Biochemist: The target is an archaeal thioredoxin-like fold domain-containing protein: MKIQLFTQRECAKCPPAKEIVNQLNTEHGIDMVEFDVETVDGMAEAAYYGILSTPSVVLVDGVGDEIISWRGVSPDKAKIVSLLRENQ

The starting binder is a nanobody, numbered sequentially along its chain: EVQLVESGGGLVQPGGSLRLSCAASGRTSDIGAMGWFRQAPGQEREFVALIFLRGDFTDYSDSAKGRFTISRDNAKNTVYLQMNSLKPEDTGVYFCAAADARTPGGVYWGQGTQVTVSS

Where do they meet?

Structural biologist: On the target's helical stretch from V40 to Y49 and nearby loops. The nanobody's framework covers target E38 and V40, CDR1 meets M43, CDR2 reaches Q8, V37 and L52, and CDR3 lies along the helix to Y48. All structures here are computed, so every effect on binding is a prediction rather than a measurement.

Biochemist: What does R54->K do? That CDR2 arginine only grazes target L52.

Structural biologist: The mutant ranks about the same. Lysine keeps the charge and the faint contact, so the exchange probably matters little. The starting sequence remains the working design.

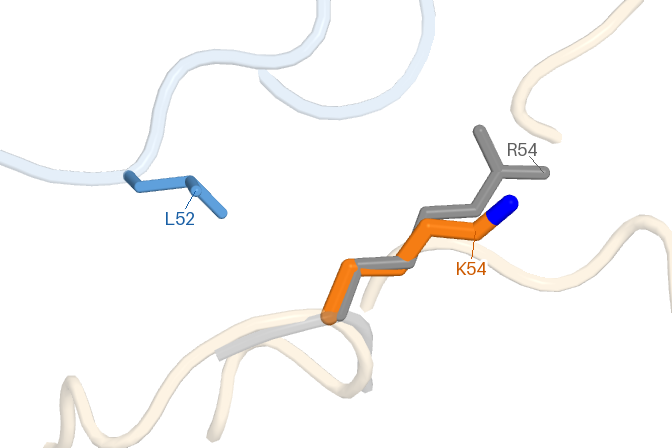
R54->K near target L52, with the old side chain gray, the new one orange and target residues blue. Only one of the repeated predictions is pictured each time, with dashes for its possible hydrogen bonds; only those that persist from model to model count as bonds in the text.

Biochemist: And F52->Y + D59->T + P104->A? In CDR2, F52 rests on target A46 and L52, and D59 hydrogen-bonds to target Q8 beside the like-charged E38. P104 in CDR3 touches target Y48.

Structural biologist: The prediction is essentially unchanged, so none is kept. Tyrosine bonds to the target's V37 backbone but leaves L52, threonine trades the Q8 bond for one to E38, and alanine still touches Y48. Gains and losses may cancel.

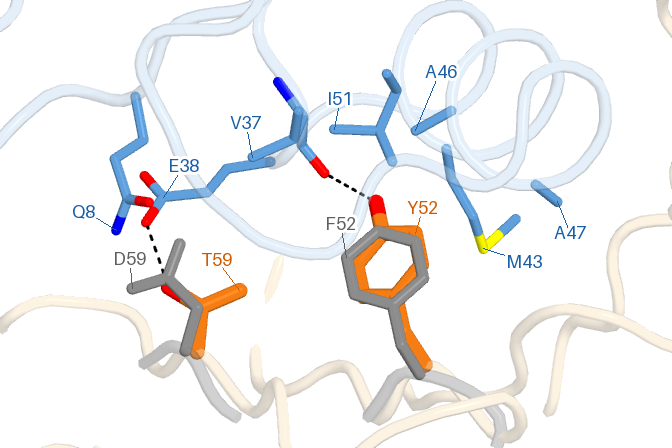
F52->Y and D59->T, with target Q8, V37, E38 and A46.

Biochemist: What about A33->S + G35->Q + F52->D? In CDR1, A33 sits against target M43 and G35 skims it, while F52 covers target A46 and L52.

Structural biologist: This ranks far worse and is dropped. The model cannot place the binder reliably, so there are no contacts to read. Polar groups plausibly suit this greasy patch poorly, though no single substitution can be blamed.

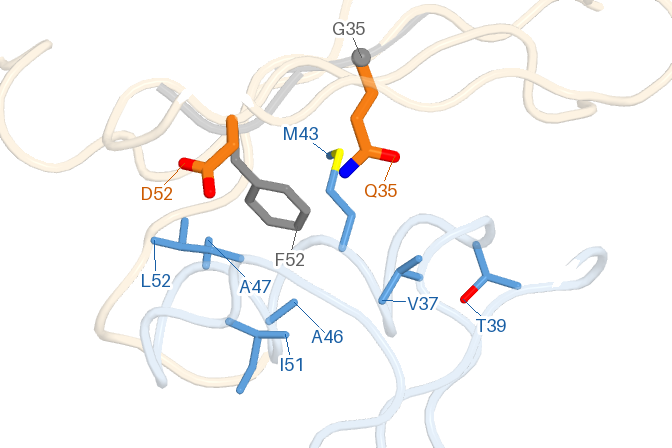
G35->Q and F52->D, laid onto the earlier design's pose, with target M43, A46 and L52.

Biochemist: Suppose we take G32->S + F52->I. G32 in CDR1 brushes target A47, and F52 again starts on target A46 and L52.

Structural biologist: It is predicted to bind much worse. Serine adds little, isoleucine touches target A47 in place of A46 and L52, and binder A99 loses target M43. The ring's reach may matter, or glycine's flexibility, and we keep both original residues.

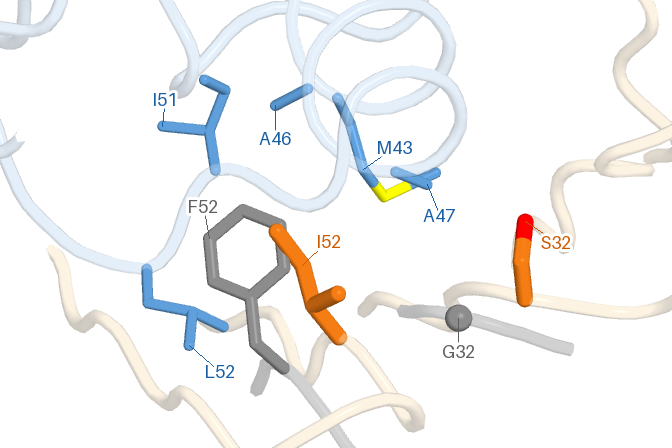
G32->S and F52->I, with target A46, A47 and L52.

Biochemist: How about G32->L + R54->H + P104->R? G32 and R54 are at the fringes of target A47 and L52, and P104 leans on target Y48.

Structural biologist: The mutant comes out far behind in the prediction and is set aside. Yet leucine settles against target A47, histidine stays peripheral, and arginine forms a salt bridge with target E45 and contacts Y48 and Y49. These contacts don't explain the drop, though both mutants that replace G32 fare badly.

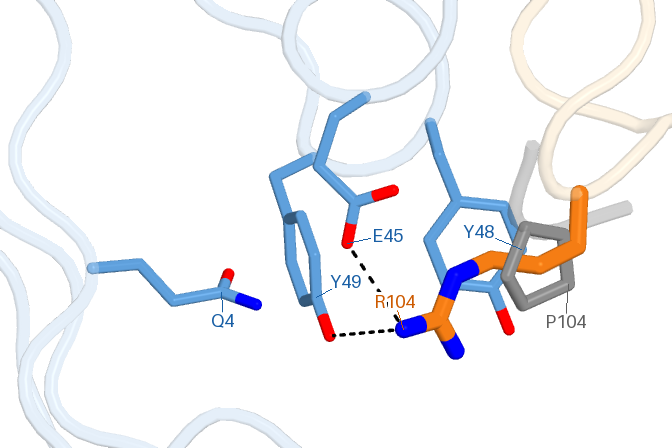
P104->R, with target E45, Y48 and Y49.

Biochemist: What happens with M34->V, at a CDR1 residue that hardly reaches target M43?

Structural biologist: It is predicted to improve binding, and V34 enters the working design. Valine hardly reaches M43 either, so contacts offer no explanation. This position usually faces a nanobody's core, and an effect on how CDR1 sits is possible.

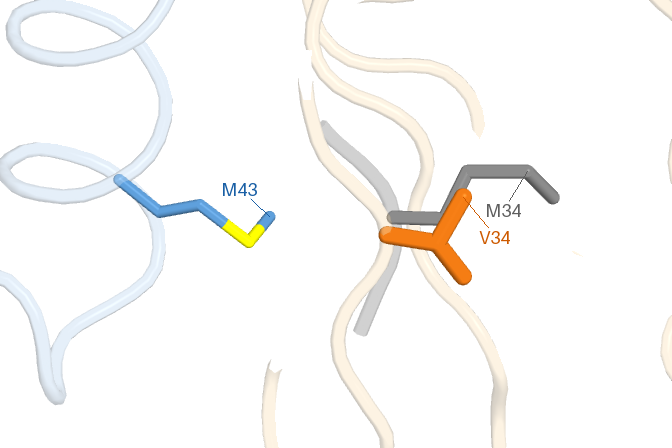
M34->V near target M43.

Biochemist: And G55->N + P104->R? G55 in CDR2 skims target L52, and P104 still rests on target Y48.

Structural biologist: This ranks better, and both are carried forward. Asparagine lies against target L52 and hydrogen-bonds to its backbone. Arginine pairs with target E45, its long chain resting on Y48 and Y49. Both look complementary, but their contributions can't be separated. Since P104->R also appears in a mutant that ranks far worse, its company seems to matter.

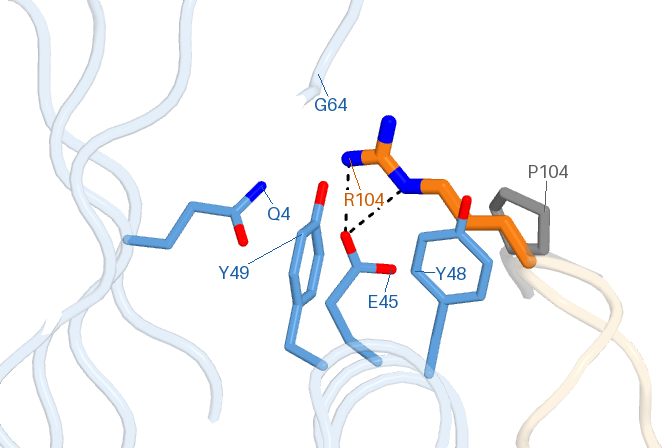
P104->R, with target Q4, E45, Y48 and Y49.

Biochemist: What about F52->R alone? The ring now contacts target V37, A46 and L52.

Structural biologist: It is predicted to impair binding severely, so phenylalanine stays. Arginine bonds to the target's I51 backbone and touches I51 and L52, but gives up V37 and A46. One hydrogen bond probably cannot pay for putting a charge among nonpolar side chains.

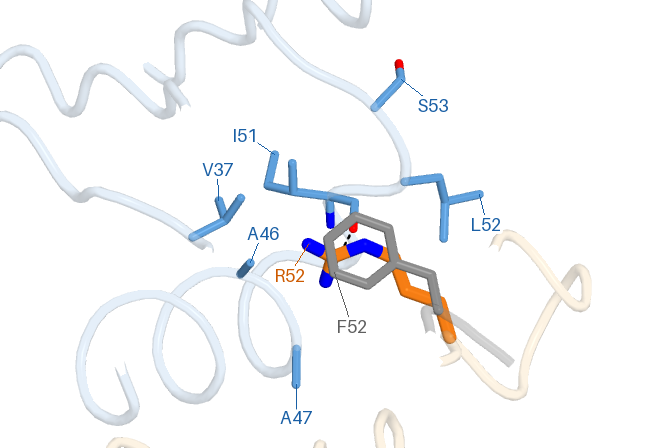
F52->R, with target V37, A46, I51 and L52.

Biochemist: Consider F57->E + D100->R. F57 in CDR2 now only brushes target Q8 and L52, as D100 in CDR3 does target A47 and Y48.

Structural biologist: The pair ranks far worse and is discarded. Neither new side chain makes a firm contact. Although CDR3 gains hydrogen bonds elsewhere, binder N55 loses its bond to target L52, F52 loses target V37, and A99 loses target M43. The old residues may help position their loops.

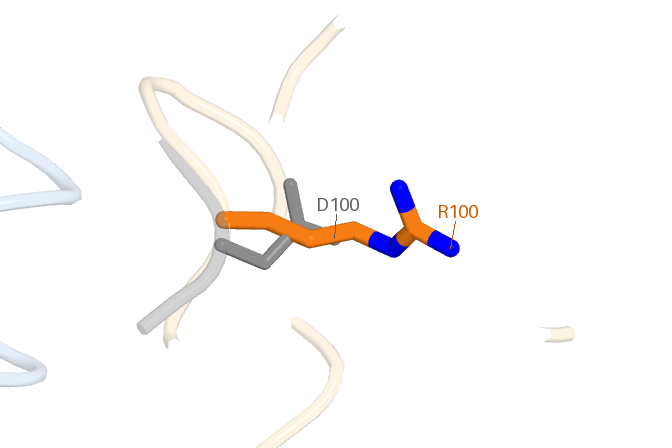
F57->E + D100->R seen at position 100, with no target residue close enough to draw.

Biochemist: And R102->K, where the CDR3 arginine grazes target Y48?

Structural biologist: It comes out level in the prediction, and R102 stays. Lysine is just as marginal, so the target probably has little way to distinguish them.

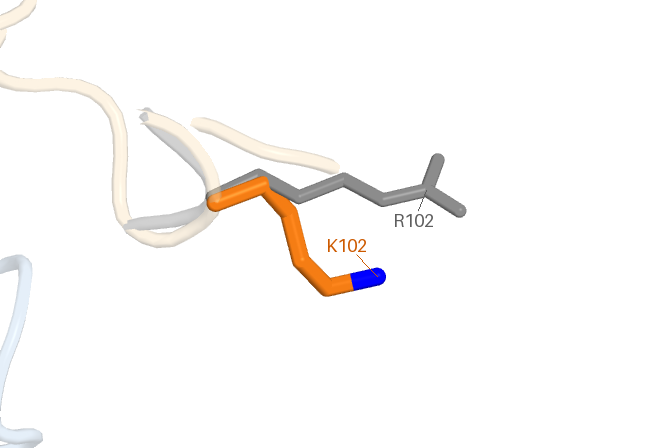
R102->K, with no target residue close enough to draw.

Biochemist: What of A33->I + R102->F + T103->R? A33 touches target M43, while the two CDR3 residues skim target Y48.

Structural biologist: The mutant is predicted to bind better, and all three join the working design. Isoleucine spans target M43, A46 and A47, while F102 and R103 remain peripheral. Binder F52 shifts from target V37 and A46 toward I51. Fuller nonpolar packing at 33 is a plausible reason, but that substitution isn't isolated.

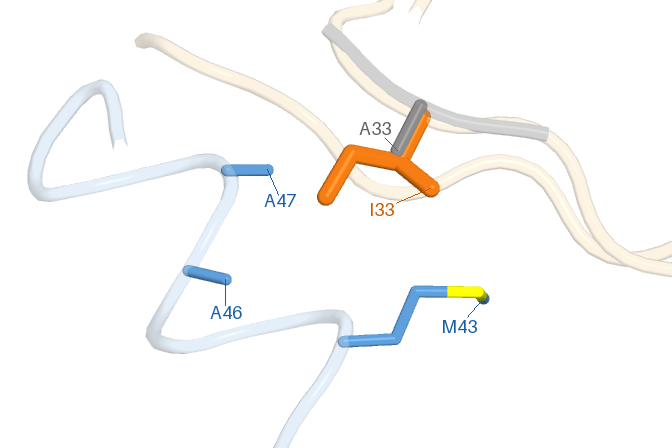
A33->I, with target M43, A46 and A47.

Biochemist: How does F52->Y + D100->S fare? F52 now lies on target I51 and L52, and D100 brushes target A44, A47 and Y48.

Structural biologist: It comes out behind in the prediction and isn't kept. Tyrosine holds the same partners, without its earlier bond to target V37, and serine stays marginal. An unpaired hydroxyl or altered CDR3 shape could be responsible, but the contacts don't settle it.

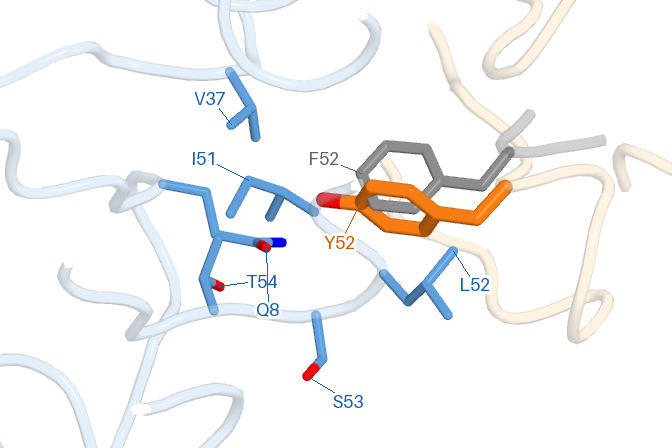
F52->Y, with target V37, I51 and L52.

Biochemist: What about F102->S + R103->N + R104->K? The first two graze target Y48. R104 pairs with target E45, rests on Y48 and Y49, and hydrogen-bonds to Y49.

Structural biologist: This ranks worse, leaving the working design intact. Serine and asparagine remain on the fringe, and lysine keeps the tyrosine contacts but loses the salt bridge. That loss may contribute, as may the altered neighbors.

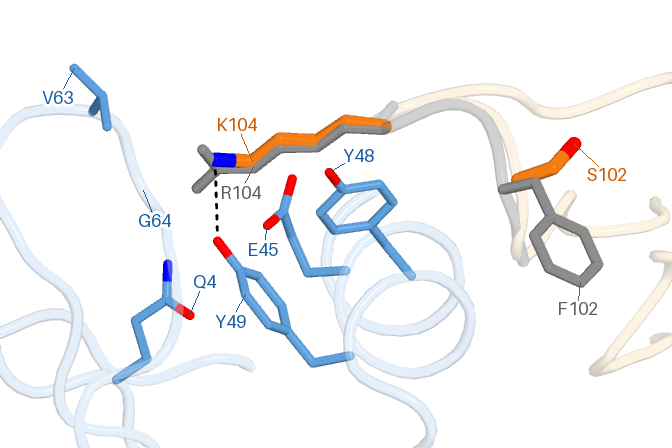
R104->K and F102->S, with target E45, Y48 and Y49.

Biochemist: And N55->V + F57->Y + R104->N? N55 bonds to the target's L52 backbone, F57 touches target Q8, and R104 engages target E45 and both tyrosines.

Structural biologist: It is predicted to bind far worse, with no dependable docking arrangement, and is dropped. Valine's side chain cannot hydrogen-bond and asparagine cannot form a salt bridge, so two anchors may go at once. The part played by Y57 is unknown.

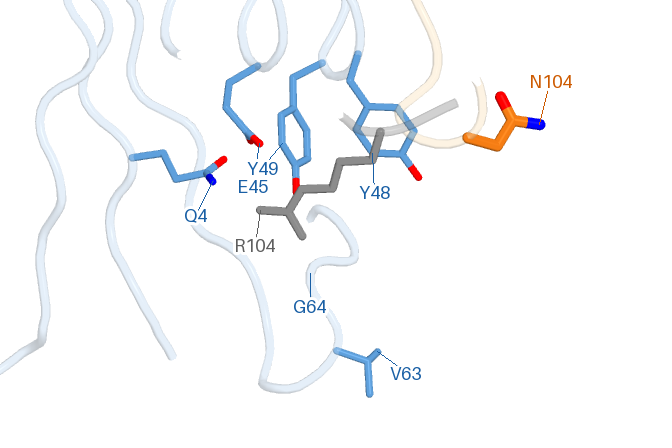
R104->N, laid onto the earlier design's pose, with target E45, Y48 and Y49.

Biochemist: What does R104->K do by itself to that grip on target E45, Y48 and Y49?

Structural biologist: The ranking holds about steady, and arginine stays. Here lysine keeps the salt bridge and tyrosine packing, losing only the hydrogen bond to target Y49. Either long cation seems adequate, which suggests that the drop with F102->S + R103->N + R104->K involves the neighboring substitutions.

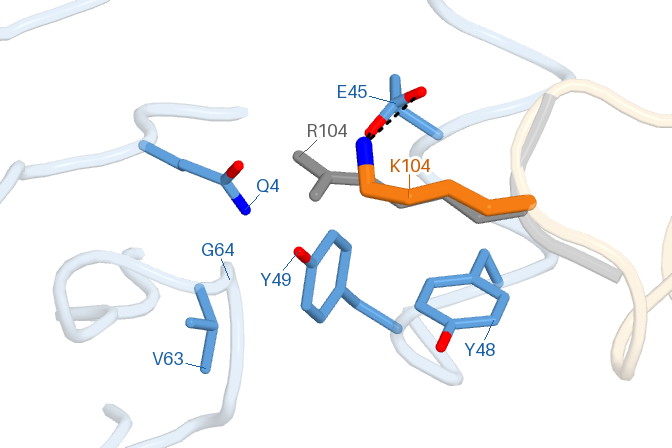
R104->K, with target E45, Y48 and Y49.

Biochemist: And F52->Y + G105->P? F52 covers target I51 and L52, and G105 in CDR3 skims target A44.

Structural biologist: The mutant comes out far behind in the prediction and is not adopted. Tyrosine keeps both partners, but proline makes no lasting contact, and binder N55 loses its bond to target L52. Proline restricts the backbone and lacks an amide hydrogen, so it may distort CDR3, though tyrosine could share the blame.

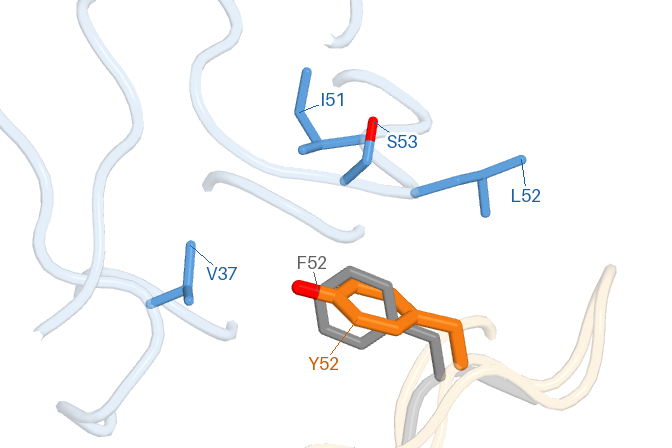
F52->Y, with target V37, I51, L52 and S53.

Biochemist: Which design is best overall?

Structural biologist: The one carrying A33->I + M34->V + G55->N + R102->F + T103->R + P104->R. It ranks far better than the start, and its interface is modeled with confidence.

Its sequence is: EVQLVESGGGLVQPGGSLRLSCAASGRTSDIGIVGWFRQAPGQEREFVALIFLRNDFTDYSDSAKGRFTISRDNAKNTVYLQMNSLKPEDTGVYFCAAADAFRRGGVYWGQGTQVTVSS

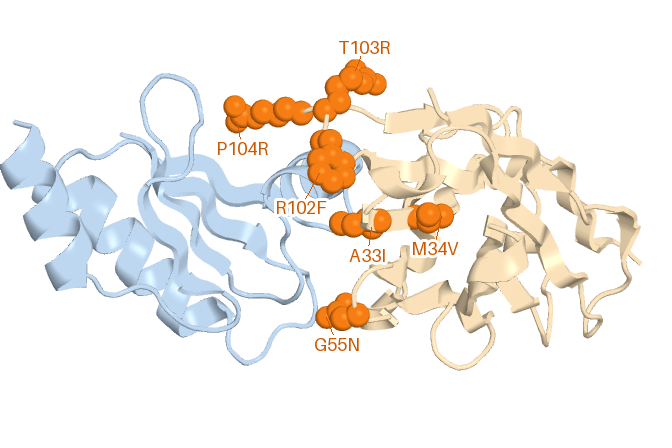
The final complex, with the target pale blue, the binder pale orange and side chains that differ from the start as orange spheres.

Biochemist: So what does this target want from a binder?

Structural biologist: The predictions favor a nonpolar center, with binder I33 on target M43, A46 and A47, and binder F52 on target I51 and L52. Binder F37, L50, A99, V107 and W109 cover target V37, V40 and M43, though these positions are never varied. Valine is preferred to methionine at binder 34.

Around that center, the favored design has asparagine at 55 for the target's L52 backbone, and arginine at 104 for target E45, Y48 and Y49, where lysine does about as well. Binder D59 and D62 supply polar contacts to target Q8 and R9.

The clearest thing to avoid is charge at binder 52. Replacing binder G32, G105, F57 or D100 also looks risky, though that evidence comes only from combined substitutions.